The surface covered by this binder lay across helices, strands and loops of a bacterial polymerase nucleotidyl transferase domain-containing protein. It combined hydrophobic side chains, acidic groups and exposed backbone. The binder was a nanobody of 125 residues, numbered here sequentially along its chain, as is the target, and not by an antibody scheme. Every structure and every verdict on binding came from computation, and none from measurement.

Target sequence: MDKYKIISILRDNISFIKNKYGISKIGIFGSYSKNTQTDNSDIDLIIKFEKPIGLKYFELIDFLEEKLGKNVDVITEKGLEQIRIKSVSDSIRNEITYV

Starting nanobody: QVQLVESGGGLVQTGGSLRLSCAASGRTDGVEAIGWFRQAPGKEREFVSSINLIGGRTFYANSVKGRFTISRDNAKNTVYLQMNSLKAEDTAVYYCAASFFFSLELTNEEKYAYWGQGTQVTVSS

At the start, the nanobody's CDR2 rested against the target around Tyr57 and Phe58. CDR3 supplied most of the other contacts, through Phe100, Phe101, Phe102, Ser103, Leu104, Lys111 and Tyr114. Each mutant carried two substitutions in the nanobody and was compared with the parent, meaning the best design up to that point.

## Mutant 1: positions 55 and 102

Of the two, the parent and the Gly55Pro/Phe102Tyr mutant, the better predicted binder was the parent. In CDR2, proline gained contact with the target's Leu55 and Phe58, but the neighbouring binder residue Ile54 left target Gly54. In CDR3, tyrosine kept the backbone hydrogen bond to target Val74 but traded Ile61 for Thr76. Its hydroxyl may have suited this hydrophobic spot poorly, or proline may have strained CDR2.

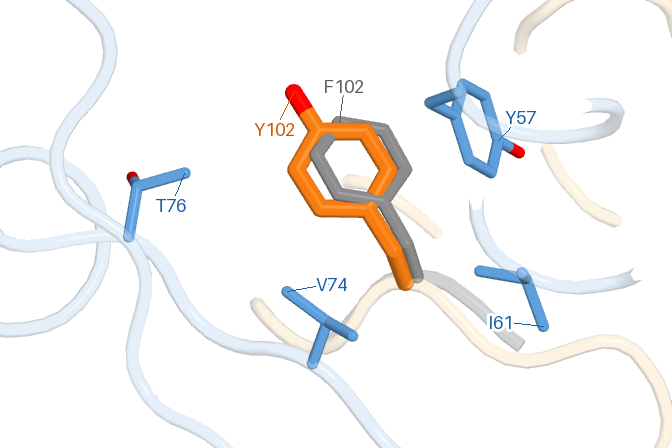
Phe102Tyr beside Tyr57, Ile61, Val74 and Thr76, with the old side chain gray, the new one orange and target residues blue. Only one of the repeated predictions is pictured each time, with dashes for its possible hydrogen bonds; the discussion ignores those that don't recur across predictions.

## Mutant 2: positions 54 and 100

According to the structural model, Ile54Tyr with Phe100Leu greatly decreased binding. Tyrosine kept the contacts with target Gly54 and Tyr57 and added a hydrogen bond to the Gly54 backbone. Leucine met the same target residues as phenylalanine had: Ile75, Gly79, Gln82 and Ile83. The contacts did not explain so large a drop.

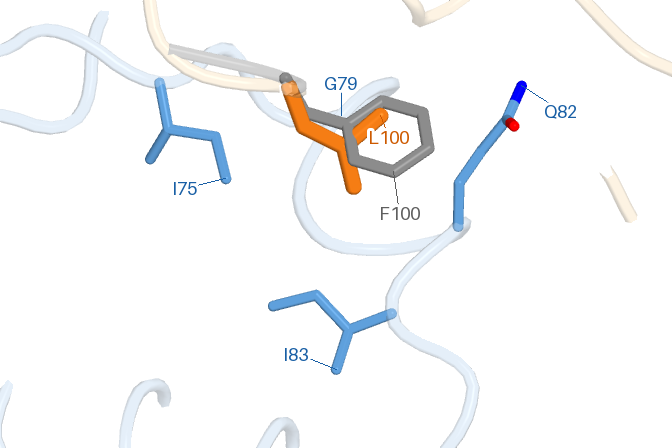
Phe100Leu with target Ile75, Gly79, Gln82 and Ile83.

## Mutant 3: positions 57 and 100

Let's talk about Arg57Asp with Phe100Met. The pair hurt predicted binding. The binder's Arg57 had lain against target Phe58, whereas the short aspartate found no lasting partner. Methionine held on to target Ile75 and Gly79 but lost Gln82 and Ile83. These losses apparently outweighed new contacts from binder Ile54 to target Leu55 and Phe58.

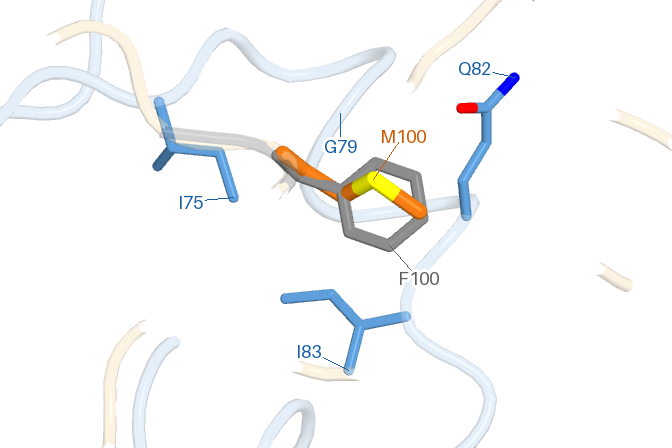
Phe100Met with target Ile75, Gly79, Gln82 and Ile83.

## Mutant 4: positions 52 and 101

Between the parent and Asn52Trp/Phe101Leu, the parent was the better predicted binder by far. Asn52 had touched target Phe58, and Phe101 had nestled against target Phe29, Asp73 and Ile75. The mutant could not be placed reliably on the target, so any explanation was tentative: tryptophan might have crowded CDR2, or leucine might have been a poor replacement for a flat ring.

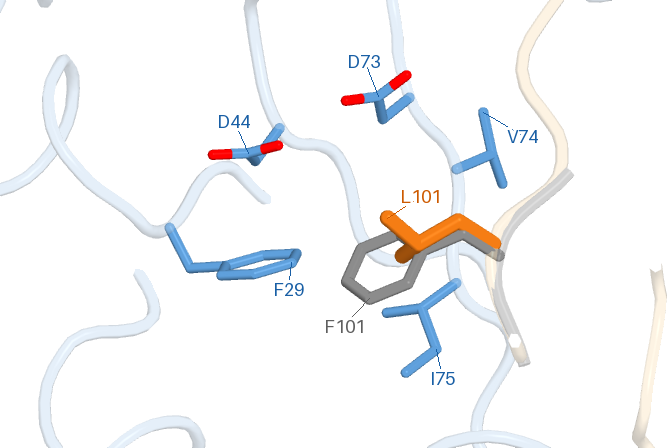
Phe101Leu with target Phe29, Asp44, Asp73, Val74 and Ile75.

## Mutant 5: positions 54 and 104

In the model, Ile54Ser with Leu104Phe decreased binding. Serine gave up isoleucine's contacts with target Gly54 and Tyr57 and only grazed Leu55 and Phe58. Phenylalanine kept leucine's partners, target Phe58 and Ile61, and reached Asp62, while binder Glu105 gained a hydrogen bond to target Asn71. Lost hydrophobic contact in CDR2 was a plausible cause, and the ring offered no charge to complement the aspartate.

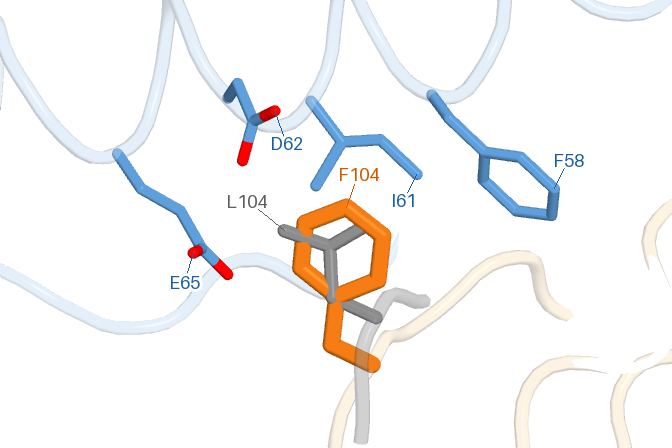
Leu104Phe with target Phe58, Ile61, Asp62 and Glu65.

## Mutant 6: positions 104 and 110

Let's turn to Leu104Lys with Glu110Arg. Together they helped predicted binding, and this mutant became the parent. Lysine let go of target Phe58 but stayed against Ile61 and formed salt bridges with Asp62 and Glu65. Its hydrocarbon stem and charged tip suited a helix that was both greasy and acidic. Position 110 had no stable contact before or after, so lysine was the likelier contributor, although the extra positive charge might also have helped.

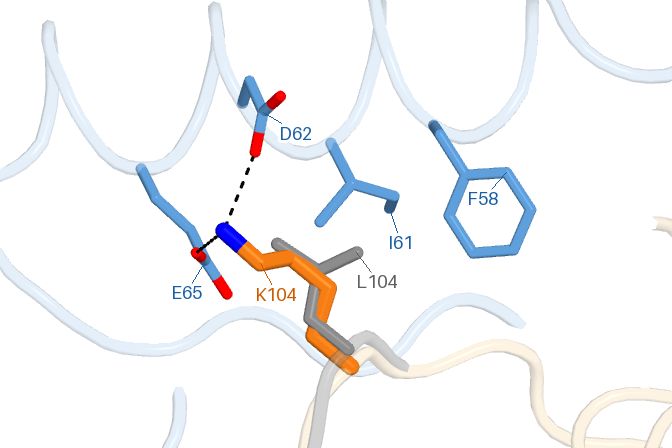
Leu104Lys with target Phe58, Ile61, Asp62 and Glu65.

## Mutant 7: positions 102 and 104

Of the parent and the Phe102Trp/Lys104Ile mutant, the parent was expected to bind much better. Tryptophan kept the backbone bond to target Val74 and spread toward Phe49 and Thr76, but left Phe58. Isoleucine retained target Ile61 and forfeited the salt bridges to Asp62 and Glu65. The wider reach of the ring apparently could not make up for the lost charge pairing.

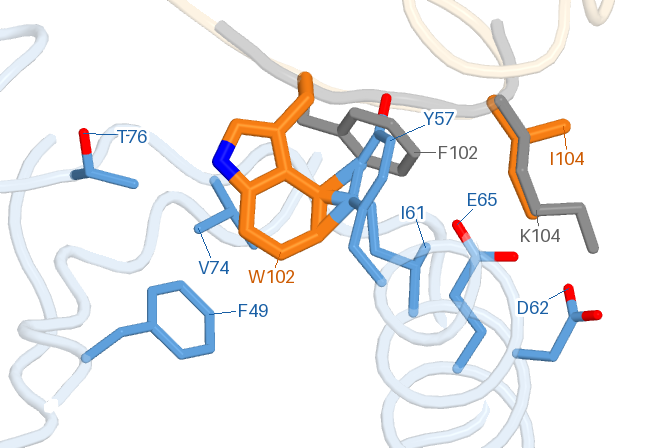
Phe102Trp and Lys104Ile with target Phe49, Tyr57, Ile61, Asp62, Glu65, Val74 and Thr76.

## Mutant 8: positions 102 and 106

According to the model, Phe102Trp with Leu106His decreased binding. Tryptophan reached target Phe49, Ile53 and Thr76 while leaving both Phe58 and Ile61. Histidine lost leucine's faint touch on target Asp73, and binder Ser103 no longer pressed against that residue. With Lys104 intact, the drop was smaller than in the previous mutant, consistent with a useful lysine and an oversized tryptophan.

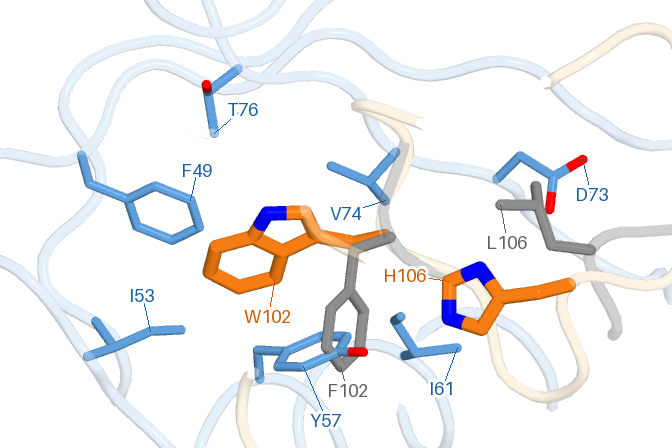
Phe102Trp and Leu106His with target Phe49, Ile53, Tyr57, Ile61, Asp73, Val74 and Thr76.

## Mutant 9: positions 105 and 113

Let's consider Glu105Arg with Ala113Ser. They helped predicted binding, and both were carried forward in a new parent. Glutamate had only brushed target Asn71, whereas arginine hydrogen-bonded to it and formed a salt bridge with Glu65. Serine came lightly against target Ile83 and Arg84, where alanine had made no lasting contact. Reversing the charge beside an acidic helix seemed the main benefit, though it was not tested alone.

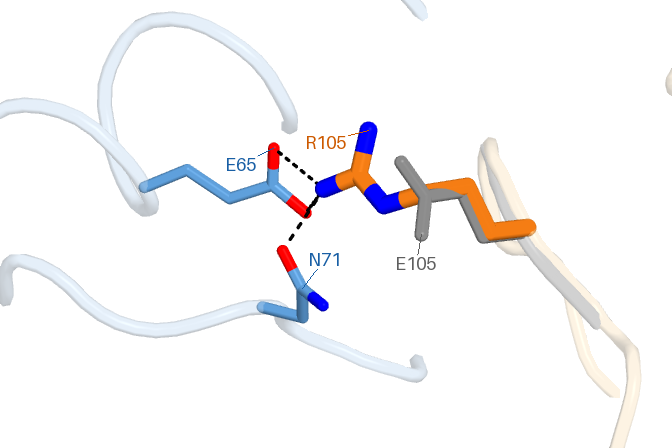
Glu105Arg with target Glu65 and Asn71.

## Mutant 10: positions 29 and 106

Of the two, the parent and Asp29Asn/Leu106Gly, the prediction favoured the parent. In CDR1, a backbone hydrogen bond from Asp29 to target Gln82 faded to a glancing contact. Glycine lost the light touch on target Asp73, and binder Phe101 and Ser103 also stopped resting against that aspartate. Leu106 may therefore have supported the shape of CDR3 despite contributing little contact itself.

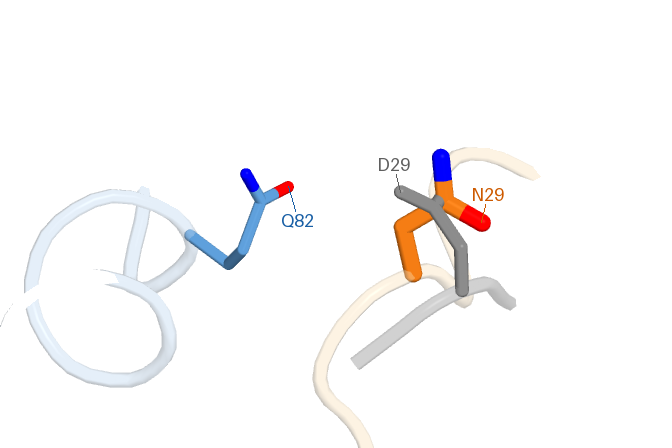
Asp29Asn with target Gln82.

## Mutant 11: positions 52 and 54

In the structural model, Asn52Leu with Ile54Val sharply decreased binding. Leucine touched target Phe58, as asparagine had, and valine kept target Leu55 but lost Gly54. So small a change in contacts hardly explained the result. Asparagine's polar group may have helped to hold CDR2 in shape.

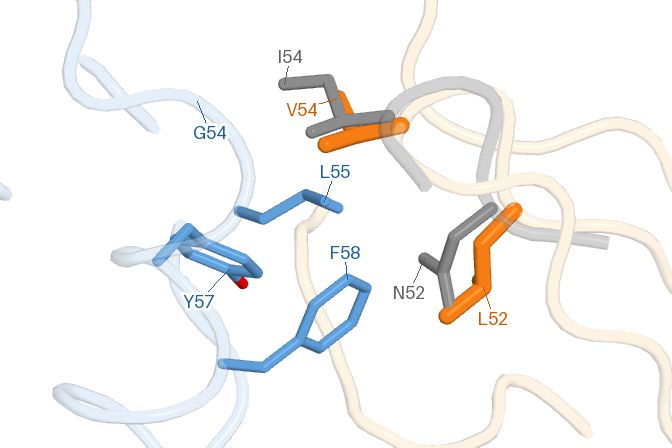
Ile54Val and Asn52Leu with target Gly54, Leu55, Tyr57 and Phe58.

## Mutant 12: positions 100 and 111

Let's look at Phe100Ala with Lys111His. This pair hurt predicted binding. In this parent, Phe100 lay against target Gly79 and Gln82, while alanine met Ile75 and Gly79. Histidine replaced lysine's salt bridges to target Asp44 and Asp73 with hydrogen bonds. Being mostly uncharged at neutral pH, it was probably a poorer partner for these acidic strand residues, although the missing ring could also have mattered.

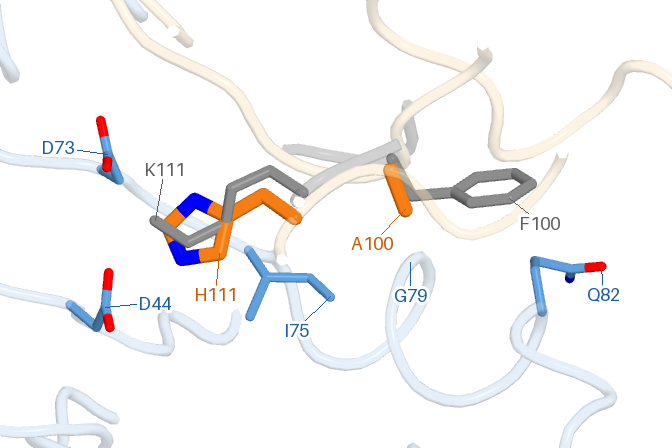
Phe100Ala and Lys111His with target Asp44, Asp73, Ile75, Gly79 and Gln82.

## Mutant 13: positions 103 and 105

Between the parent and Ser103Gly/Arg105His, the stronger computed binder was the parent. Without serine's hydroxyl, the hydrogen bond to target Asp73 disappeared, and glycine only skimmed Val72 and Asp73. Histidine preserved the hydrogen bond to target Asn71 but lost the salt bridge with Glu65. Each substitution thus left an acidic group less well partnered, and either could have caused the decline.

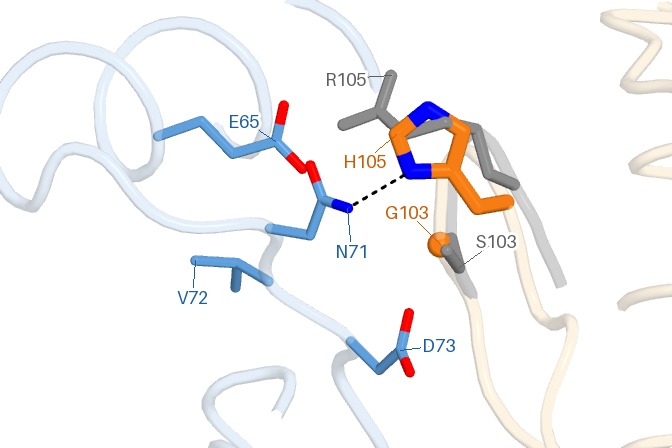
Ser103Gly and Arg105His with target Glu65, Asn71, Val72 and Asp73.

## Mutant 14: positions 101 and 102

According to the model, Phe101Ser with Phe102Leu greatly decreased binding. In the parent, Phe101 had covered target Phe29, Asp73 and Ile75, and Phe102 had covered Tyr57, Phe58 and Ile61. With both rings gone, no trustworthy binding arrangement emerged. The new contacts were unknown, but the result suggested that this aromatic pair anchored CDR3.

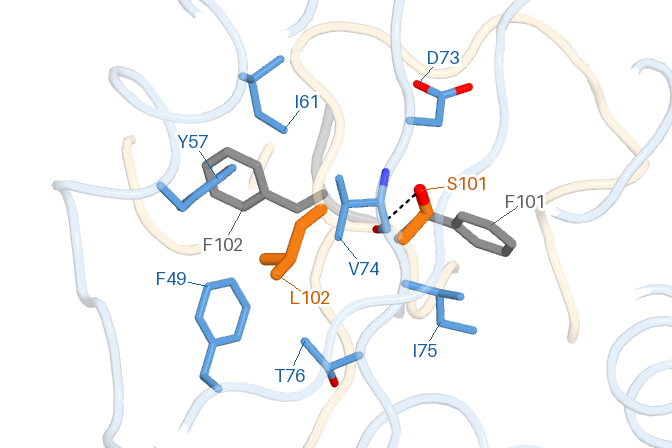
Phe102Leu and Phe101Ser with target Phe49, Tyr57, Ile61, Asp73, Val74, Ile75 and Thr76.

## Mutant 15: positions 52 and 106

Let's take Asn52Ser with Leu106Phe. They hurt predicted binding. Serine exchanged the contact with target Phe58 for a hydrogen bond to Tyr57, and the new phenylalanine grazed Tyr57 where leucine had grazed Asp73. Meanwhile, binder Phe102 shifted from target Phe58 and Ile61 toward Val74 and Thr76. That displacement resembled the one seen with tryptophan at 102 and may have been the cost.

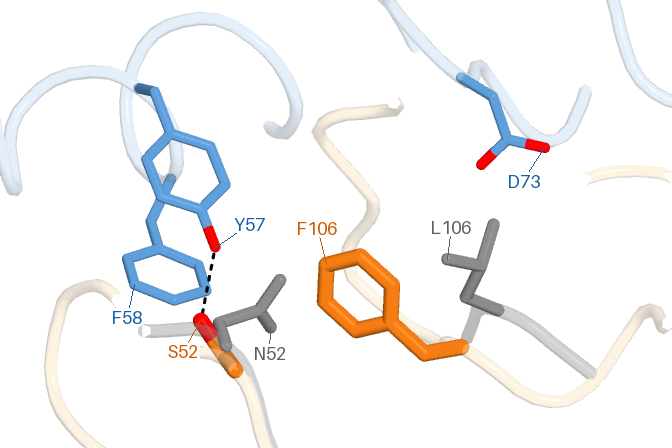
Asn52Ser and Leu106Phe with target Tyr57, Phe58 and Asp73.

## Mutant 16: positions 101 and 102

Of the parent and the Phe101Ser/Phe102Ile mutant, the parent was by far the better predicted binder. Serine lost target Phe29 and Asp73 and made only marginal contact with Val74 and Ile75. Isoleucine kept target Tyr57, Ile61 and the backbone bond to Val74, but missed Phe58. The backbone pairing apparently was not enough without large side chains around it.

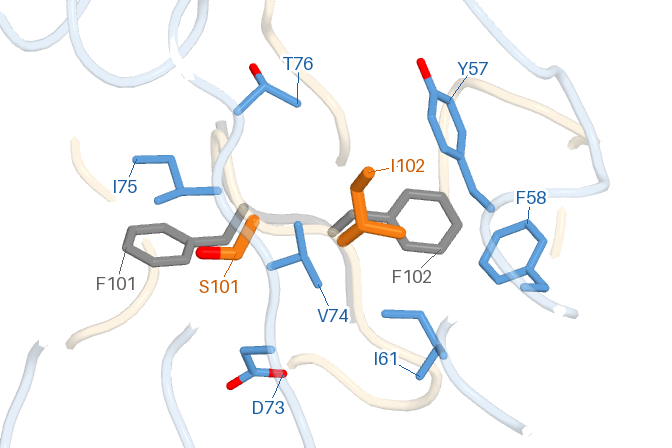
Phe102Ile and Phe101Ser with target Tyr57, Phe58, Ile61, Asp73, Val74, Ile75 and Thr76.

## Mutant 17: positions 100 and 113

In the model, Phe100Asn with Ser113Tyr left binding about the same, and the parent was retained. Asparagine gave up target Gln82, but touched Ile75 and Ile83 and hydrogen-bonded to the Gly79 backbone. Tyrosine settled against target Ile83 and Val88, where serine had only brushed Ile83 and Arg84. Either position 100 tolerated a polar residue, or the new ring at 113 offset the loss of the old one.

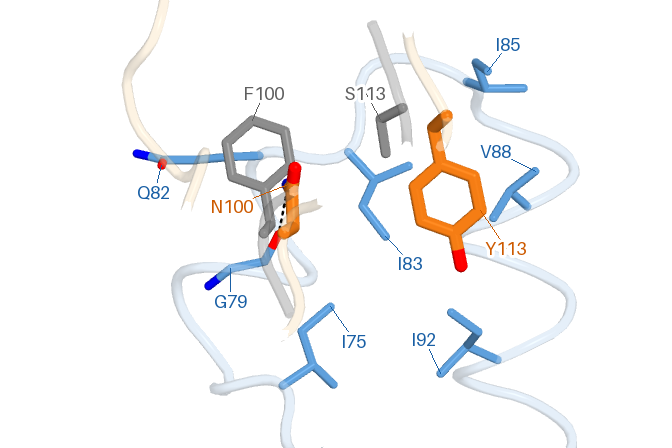
Phe100Asn and Ser113Tyr with target Ile75, Gly79, Gln82, Ile83, Ile85, Val88 and Ile92.

## Mutant 18: positions 101 and 109

Let's talk about Phe101Tyr with Glu109Gln. They helped predicted binding, and this mutant became the parent. Tyrosine kept a ring against target Phe29 and Ile75 but no longer lay against Asp73. Position 109 had no persistent contact in either form. The contacts did not explain the gain, although removing a negative charge could have eased the approach to an acidic surface.

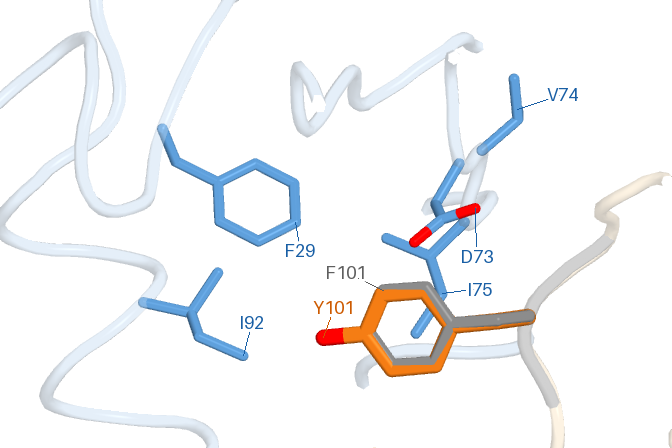
Phe101Tyr with target Phe29, Asp73, Val74, Ile75 and Ile92.

## Mutant 19: positions 101 and 113

Of the two, the parent and Tyr101Met/Ser113Glu, the parent was predicted to bind far better. Methionine lay along target Asp73, Val74 and Ile75 but lost Phe29. Glutamate kept serine's backbone hydrogen bond to target Arg84 and added contact with Ile83 and a salt bridge to Arg84. Since position 113 gained contacts, the missing ring was the likelier cause, in keeping with the leucine and serine mutants at 101.

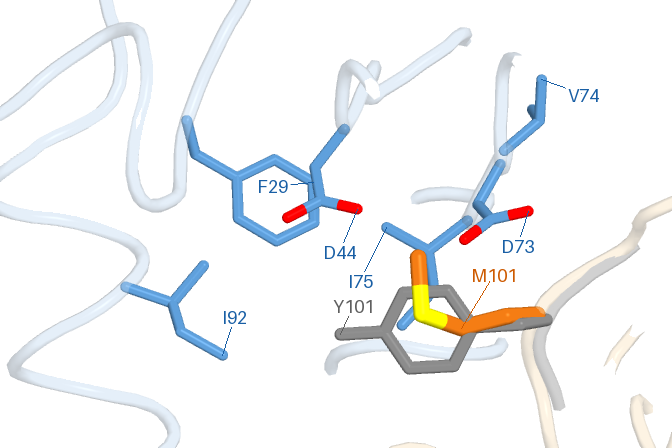
Tyr101Met with target Phe29, Asp44, Asp73, Val74, Ile75 and Ile92.

## The design and its target

The best design overall was mutant 18, which carried Phe101Tyr, Leu104Lys, Glu105Arg, Glu109Gln, Glu110Arg and Ala113Ser. It was predicted to bind far better than the starting nanobody, with a confidently modelled interface.

Final nanobody: QVQLVESGGGLVQTGGSLRLSCAASGRTDGVEAIGWFRQAPGKEREFVSSINLIGGRTFYANSVKGRFTISRDNAKNTVYLQMNSLKAEDTAVYYCAASFYFSKRLTNQRKYSYWGQGTQVTVSS

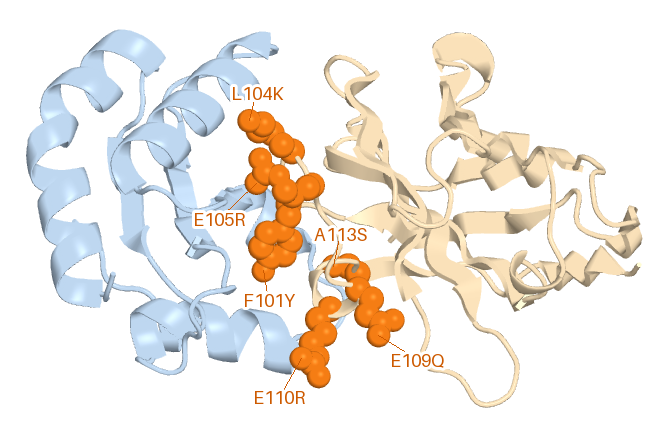
The whole final complex, with the target pale blue, the binder pale orange and the side chains that differ from the start as orange spheres.

Because substitutions came in pairs, the preferences at single positions remained inferences. The predictions favoured an aromatic core in CDR3: tyrosine or phenylalanine at 101 against target Phe29 and Ile75, and phenylalanine at 102 against target Tyr57, Phe58 and Ile61, with its backbone bonded to Val74.

Around that core, they favoured partners for the target's acidic groups. Binder Lys104 paired with Asp62 and Glu65, Arg105 with Glu65, and Lys111 with Asp44 and Asp73, while the hydroxyl of binder Ser103 also met Asp73. In CDR2, they favoured keeping Asn52, Ile54 and Arg57 against the target stretch from Gly54 to Phe58. Phe100 remained a reasonable choice, though it appeared replaceable in one pairing.

The changes to avoid, on these predictions, were removing the ring at 101, enlarging or shrinking Phe102, neutralising the basic residues at 104, 105 or 111, and replacing Leu106, which seemed to support the loop. The modelled target preferred well-seated rings surrounded by positive charge, and extra contacts elsewhere seldom made up for disturbing them.